A glutamine on one helix of the target, flanked by small alanines and a threonine, offers a binder both hydrogen bonds and a surface to lie against. The target is a STAS domain-containing protein from Actinomycetota, and the binder is a nanobody. All structures and binding effects here are model predictions, so experiments might show otherwise.

Target: MTSPVRACTSEPNGLDVAVQEDIVVLTLRGHLDAAVGDAVAAATEQAVTQQARRLDIDLREVSSFTVEGAAALRTCRSRAAGLREGLHYRTGRGPGRNALLAAYPPAAPEG

Starting nanobody, numbered sequentially: QVQLQESGGGLVQPGGSLRLSCAASGTISRTGLMGWYRQAPGKERELVASILSNGSPAYAESVEGRFTISRDNVKNTLYLQMNSLKPEDTAMYYCRDFNRNSWGQGTQVTVSS

Predicted complex (target, then binder):
Amino acid sequence: MTSPVRACTSEPNGLDVAVQEDIVVLTLRGHLDAAVGDAVAAATEQAVTQQARRLDIDLREVSSFTVEGAAALRTCRSRAAGLREGLHYRTGRGPGRNALLAAYPPAAPEG
Amino acid sequence: QVQLQESGGGLVQPGGSLRLSCAASGTISRTGLMGWYRQAPGKERELVASILSNGSPAYAESVEGRFTISRDNVKNTLYLQMNSLKPEDTAMYYCRDFNRNSWGQGTQVTVSS
């Protein structure tokens, strides 16, 4: 059985938004830049407004990122913190993991 | 590549109603999230309403109860029904397809006494 998904046809960069029961799933593919980051932020606000149970962000198909794109991931965490199950990432080992690490730099020591 | 064209804007008195349409040049059935934004002069563009592919809507607090977003995946059209319009609703309204990061060129809504 082959996959019915047409991810390889016409959408090399972008955000795919899906709803699985009461979980909102954001799948990012390709280059994560400021424009994609803005779309991710807006989709996060949608999930918060609908009081989704959880927000999932799948970064496994991200191929590259900018600082601005990665910074959007930080905003999503703070916005989704109030959801019952919060925010869950799926990163794999590729550039999506590195984008997440760039979004959450090590905290400076505090007193 | 999807092109979006808004229509239905105009001049209306406070308390009035308008229905905005956003016609897409291609299918939107696979677009997981679509939305309406507005931008008043001198202000930043803001999300007004959005709708998931399963029909679930969300609204900004300022318009909840007055605006209704809907989508017709057969006609590839997004709608915004705006009731009980206020002068504060005056803005250029834009349609957005989030999955393709596509924007329309906007339709002007002016609410004035």

That glutamine is the target's Gln46. The nanobody's Leu33 in CDR1 and Ser50 and Leu52 in CDR2 gather around it, while CDR3 reaches the target's Ala39 and Ala42 and, on a neighbouring strand, Asp16. Every mutation is in the nanobody, and each variant is compared with the baseline, the best design so far.

## Positions 30 and 54

Would one anticipate weaker binding with leucine in place of Arg30 and histidine in place of Asn54?

Prediction: Yes, much weaker. The original residues only graze the target's Asp16 and Val19, respectively, yet the variant has no reliable pose. Such light contacts do not explain the loss.

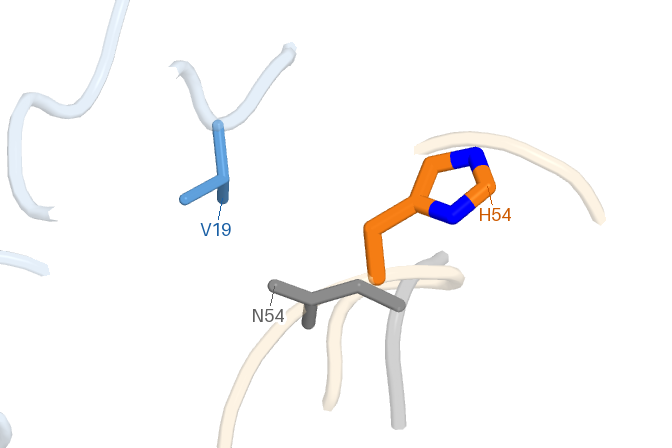
Histidine in place of Asn54 near Val19, overlaid on the earlier pose, with the old side chain gray, the new one orange and target residues blue. Throughout, dashed lines are the polar contacts of just the one model drawn; the text counts only contacts that most of the models share.

## Positions 32 and 51

What do valine in place of Gly32 and valine in place of Ile51 do to binding?

Prediction: They impair it. Gly32 brushes the target's Val17 and Ile51 its Gln46, and after the mutations the model cannot place the nanobody confidently. Either mutation could be responsible.

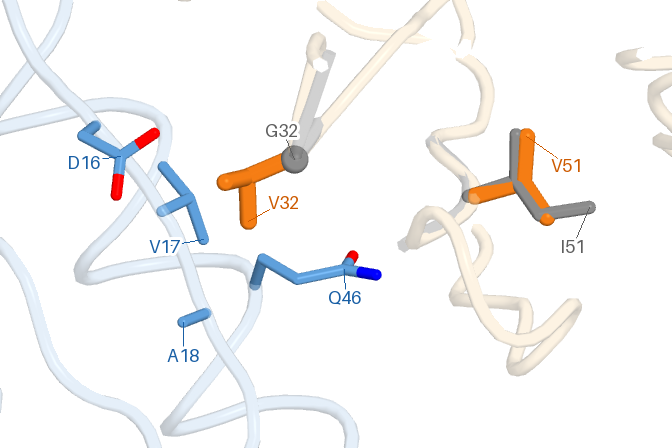
Valines in place of Gly32 and Ile51, overlaid on the earlier pose, with the target's Asp16, Val17, Ala18 and Gln46.

## Positions 58 and 98

Do serine in place of Ala58 and leucine in place of Phe98 reduce affinity?

Prediction: No, affinity seems to increase. Ser58 keeps alanine's packing on the target's Thr49, adds a hydrogen bond to it and reaches Gln46. Leu98 retains the target's Ala39 but gives up Ala42.

Elsewhere, the nanobody's Tyr37 and Arg96 gain hydrogen bonds to the target's Asp38 and Ala35 backbone, respectively. Its Ser56 now rests on the target's Gln50, while Leu52 leaves Val19. The credit cannot be divided, and both mutations enter the baseline.

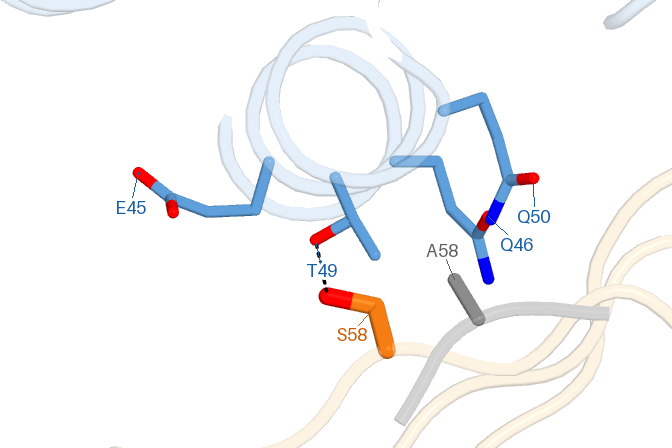
Serine in place of Ala58, with the target's Glu45, Gln46, Thr49 and Gln50.

## Positions 58 and 99

Should we expect weaker binding with threonine in place of Ser58 and glycine in place of Asn99?

Prediction: Yes, far weaker, with no dependable pose. Threonine keeps the hydroxyl but may crowd the target's helix. Glycine removes a side chain that now hydrogen-bonds to the target's Leu15 backbone, and may loosen CDR3. The two effects cannot be separated.

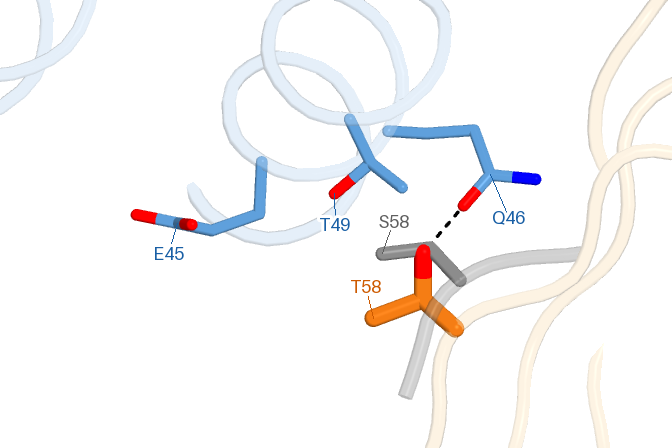
Threonine in place of Ser58, with the target's Glu45, Gln46 and Thr49.

## Positions 52 and 99

How do tryptophan in place of Leu52 and methionine in place of Asn99 affect binding?

Prediction: They impair it severely, and no clear pose emerges. Tryptophan may be too bulky where leucine lies against the target's Gln46, and methionine's side chain cannot replace asparagine's hydrogen bond to Leu15.

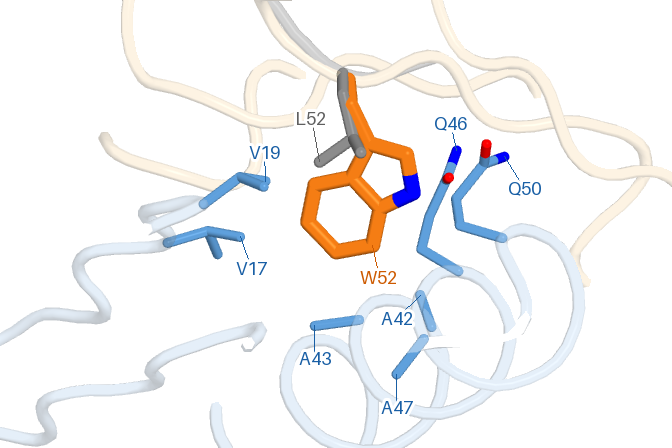
Tryptophan in place of Leu52, overlaid on the earlier pose, with target residues including Val17, Val19, Gln46 and Gln50.

## Position 52

Does glutamine in place of Leu52 lower affinity?

Prediction: Yes, affinity seems to fall sharply, and the pose becomes uncertain. Although the target's Gln46 ends in a polar amide, its stem is hydrocarbon, which plausibly suits leucine better than a second glutamine.

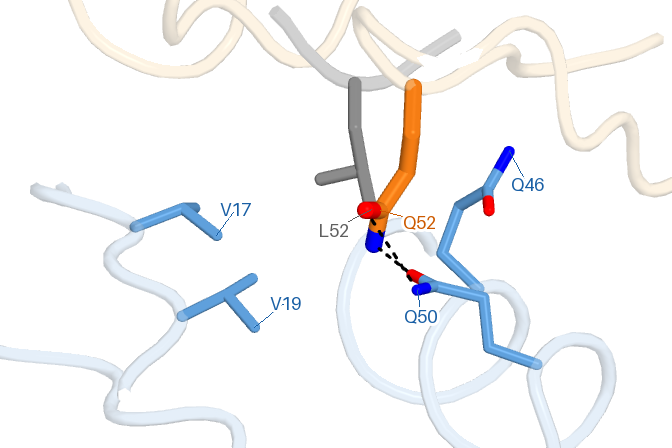
Glutamine in place of Leu52, with the target's Val17, Val19, Gln46 and Gln50.

## Positions 33 and 56

Would one anticipate poorer binding with tyrosine in place of Leu33 and tyrosine in place of Ser56?

Prediction: Yes, much poorer, without a convincing pose. Leu33 nestles among the target's Val17, Ala42, Ala43 and Gln46, while Ser56 bonds through its backbone to Gln46 and leans on Gln50. Either spot may lack room for a ring.

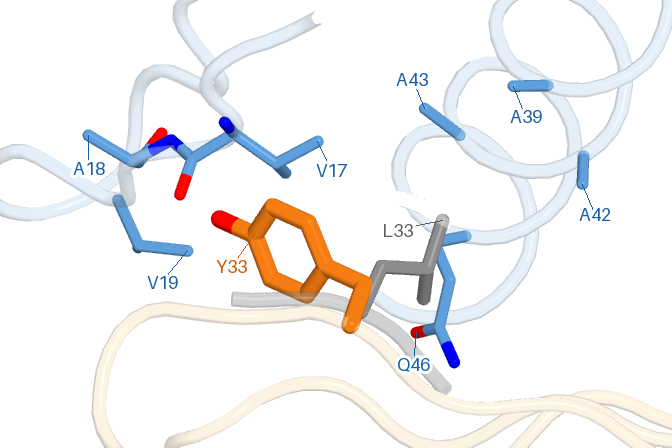
Tyrosine in place of Leu33, overlaid on the earlier pose, with target residues including Val17, Ala42, Ala43 and Gln46.

## Position 32

What does threonine in place of Gly32 do to binding?

Prediction: It enhances binding. Where glycine hardly meets the target's Val17, threonine packs against it and hydrogen-bonds to its backbone. Having both a methyl and a hydroxyl seems to suit this exposed strand edge, and Thr32 joins the baseline.

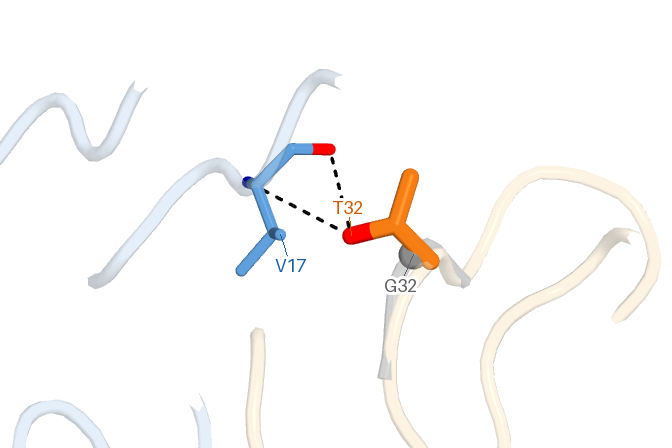
Threonine in place of Gly32, with the target's Val17.

## Positions 56 and 96

Do leucine in place of Ser56 and isoleucine in place of Arg96 reduce affinity?

Prediction: Yes, it seems to drop steeply, leaving no trustworthy pose. Isoleucine can form neither arginine's salt bridge with the target's Asp38 nor its hydrogen bond to the Ala35 backbone. Leucine may also crowd the target's Gln50.

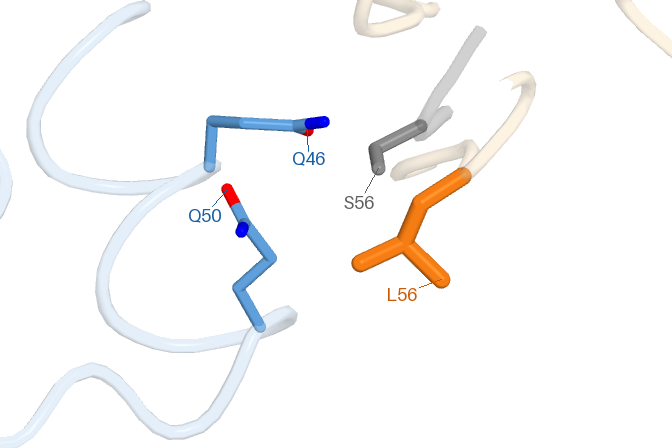
Leucine in place of Ser56, with the target's Gln46 and Gln50.

## Position 96

Should we expect weaker binding with serine in place of Arg96?

Prediction: Yes, far weaker, and the model finds no settled pose. Serine is polar but short and uncharged, which suggests that the target's Asp38 and Ala35 call for arginine's charge and reach.

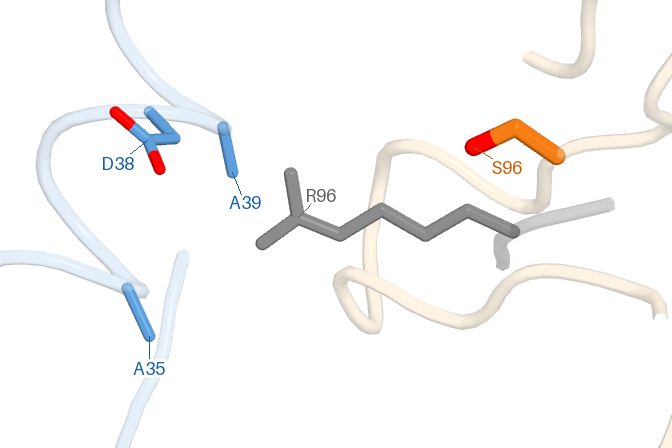
Serine in place of Arg96, with the target's Ala35, Asp38 and Ala39.

## Position 32 again

How does valine in place of Thr32 affect binding?

Prediction: It impairs binding greatly, with no firm pose. Valine is nearly threonine's shape but has a methyl where the hydroxyl was. This points to the hydrogen bond with the target's Val17 backbone, more than bulk, as threonine's contribution.

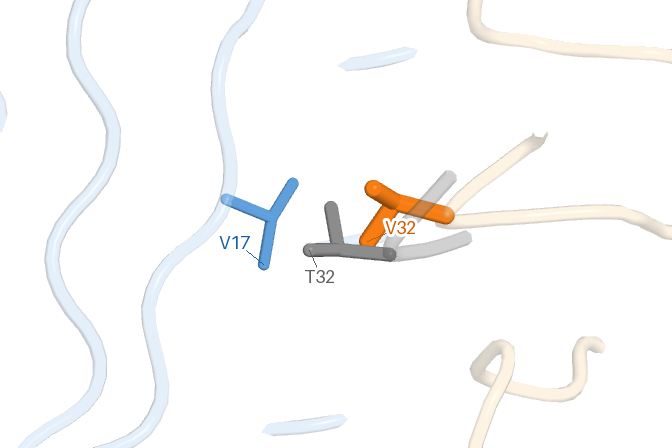
Valine in place of Thr32, with the target's Val17.

## Position 58

Does aspartate in place of Ser58 lower affinity?

Prediction: Yes, it seems to fall a long way, and the pose is in doubt. Serine fits against the target's Gln46 and bonds to Thr49. Aspartate is larger and may be repelled by the target's nearby Glu45.

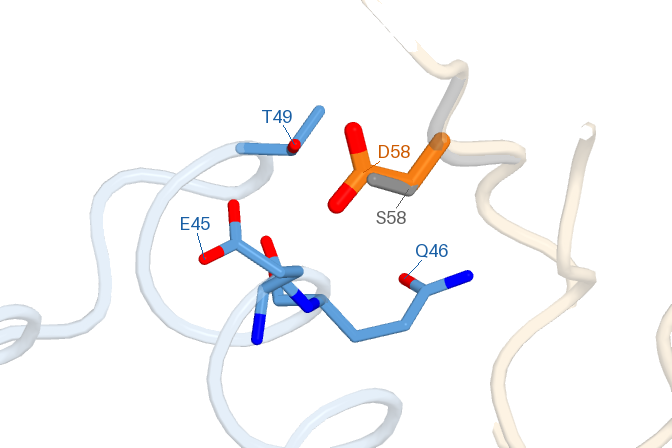
Aspartate in place of Ser58, overlaid on the earlier pose, with the target's Glu45, Gln46 and Thr49.

## Position 52 again

Would one anticipate weaker binding with valine in place of Leu52?

Prediction: Yes, much weaker. Valine still packs on the target's Gln46, so the contacts leave the drop unexplained. Taken with the glutamine variant, this suggests that leucine's length and shape matter as well as its hydrophobicity.

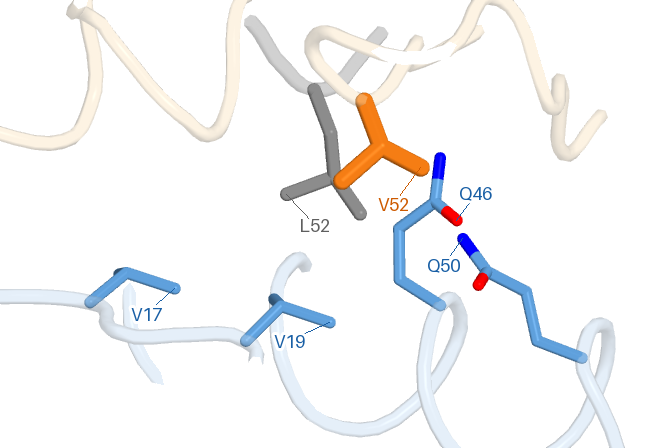
Valine in place of Leu52, with the target's Val17, Val19, Gln46 and Gln50.

## Position 99

What does threonine in place of Asn99 do to binding?

Prediction: It enhances binding. Threonine keeps a hydrogen bond to the target's Leu15 backbone and adds another between the two main chains, perhaps because a branched residue favors an extended conformation. The nanobody's Leu52 gains contact with the target's Val17, while its Ser56 and Pro57 lose their contacts with Gln50. Thr99 is carried forward.

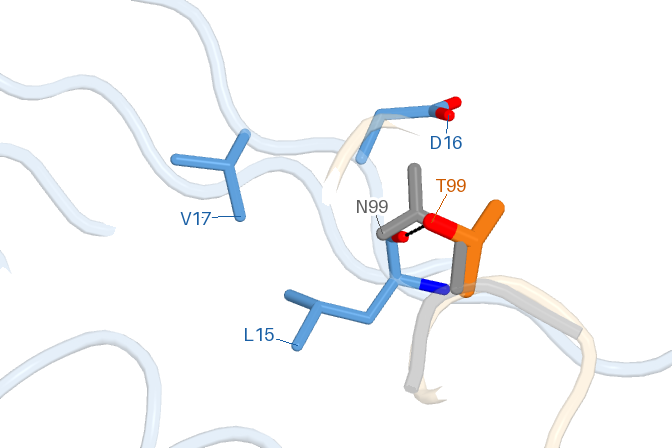
Threonine in place of Asn99, with the target's Leu15, Asp16 and Val17.

## Position 100

Does serine in place of Arg100 reduce affinity?

Prediction: Yes, affinity seems to decrease. Arginine has no lasting contact with the target, serine only skims its Asn13, and the nanobody's Ser56 returns to Gln50. These contacts do not explain the loss, though a positive charge may help near this acidic surface.

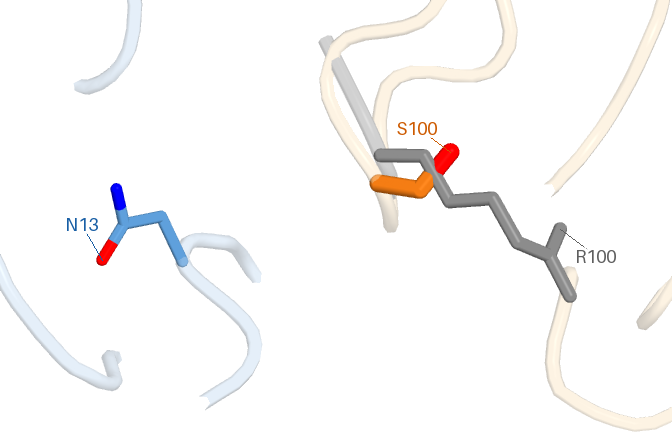
Serine in place of Arg100, with the target's Asn13.

## Position 56

Should we expect poorer binding with glycine in place of Ser56?

Prediction: Yes, far poorer. The backbone hydrogen bond to the target's Gln46 survives, and the nanobody's Pro57 even regains its bond to Gln50. The cause may lie outside the contacts, in a more flexible CDR2.

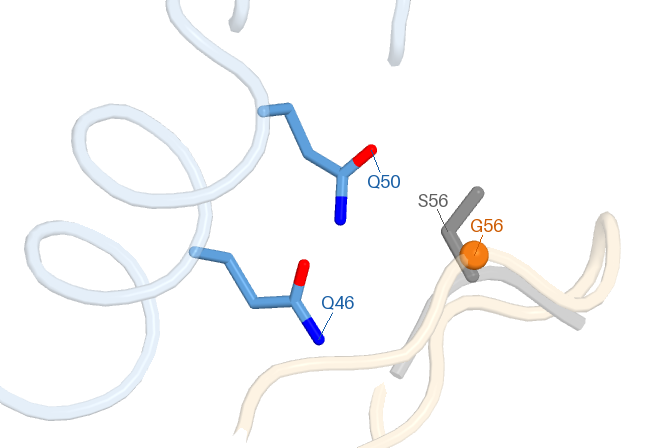
Glycine in place of Ser56, with the target's Gln46 and Gln50.

## Position 57

How does methionine in place of Pro57 affect binding?

Prediction: It impairs binding. Both residues sit at the fringe of the target's Gln46 and Thr49, and the nanobody's Ser56 regains contact with Gln50. No contact accounts for the decline, so proline's rigidity may be what counts.

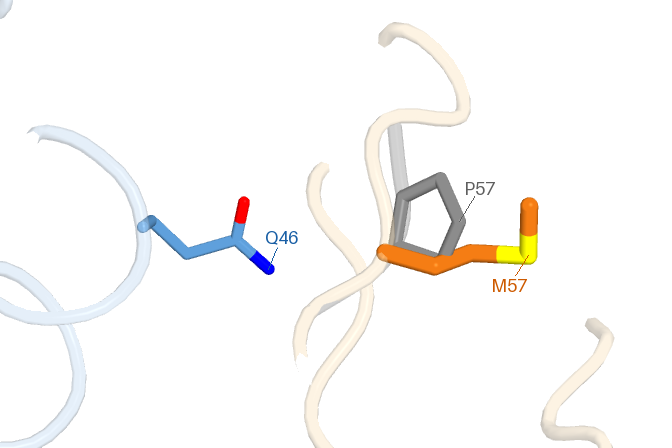
Methionine in place of Pro57, with the target's Gln46.

## What this target wants

The best design carries Thr32, Ser58, Leu98 and Thr99. It is predicted to bind far better than the starting nanobody, with a confidently modelled interface.

Final nanobody: QVQLQESGGGLVQPGGSLRLSCAASGTISRTTLMGWYRQAPGKERELVASILSNGSPSYAESVEGRFTISRDNVKNTLYLQMNSLKPEDTAMYYCRDLTRNSWGQGTQVTVSS

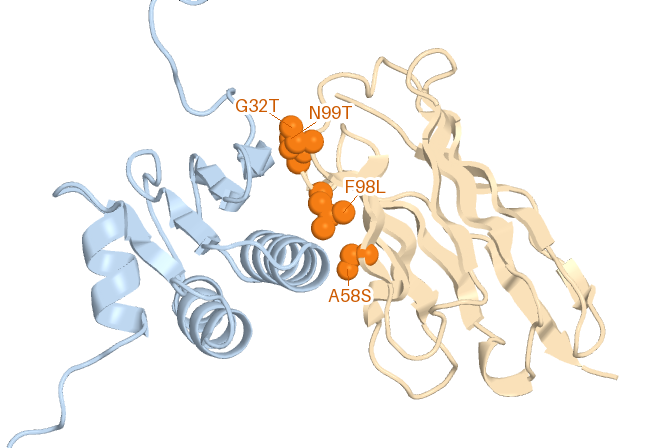
The final complex, with the target pale blue, the nanobody pale orange and side chains that differ from the start as orange spheres.

Along the target's strand, the predictions favor threonines at nanobody positions 32 and 99, bonding to the backbone of Val17 and Leu15. Around the target's Gln46, they favor leucines at 33 and 52, which also cover Val17, and serines at 50, 56 and 58, the last bonding to Thr49. At the target's Asp38, they favor the nanobody's Arg96, supported by Tyr37. The nanobody's Leu47 and Leu98 cover the target's Ala42 and Ala39, although positions 37, 47 and 50 are never varied, and 33 and 98 change only alongside another mutation.

The predictions disfavor losing the hydroxyl at 32 or the charge at 96, shortening Leu52 or making it polar, and placing an acid at 58. Large aromatics near the target's Gln46 also fare badly, though only in paired mutations. Finally, they favor keeping Ser56, Pro57 and Arg100, whose side chains seem to matter more than their contacts suggest.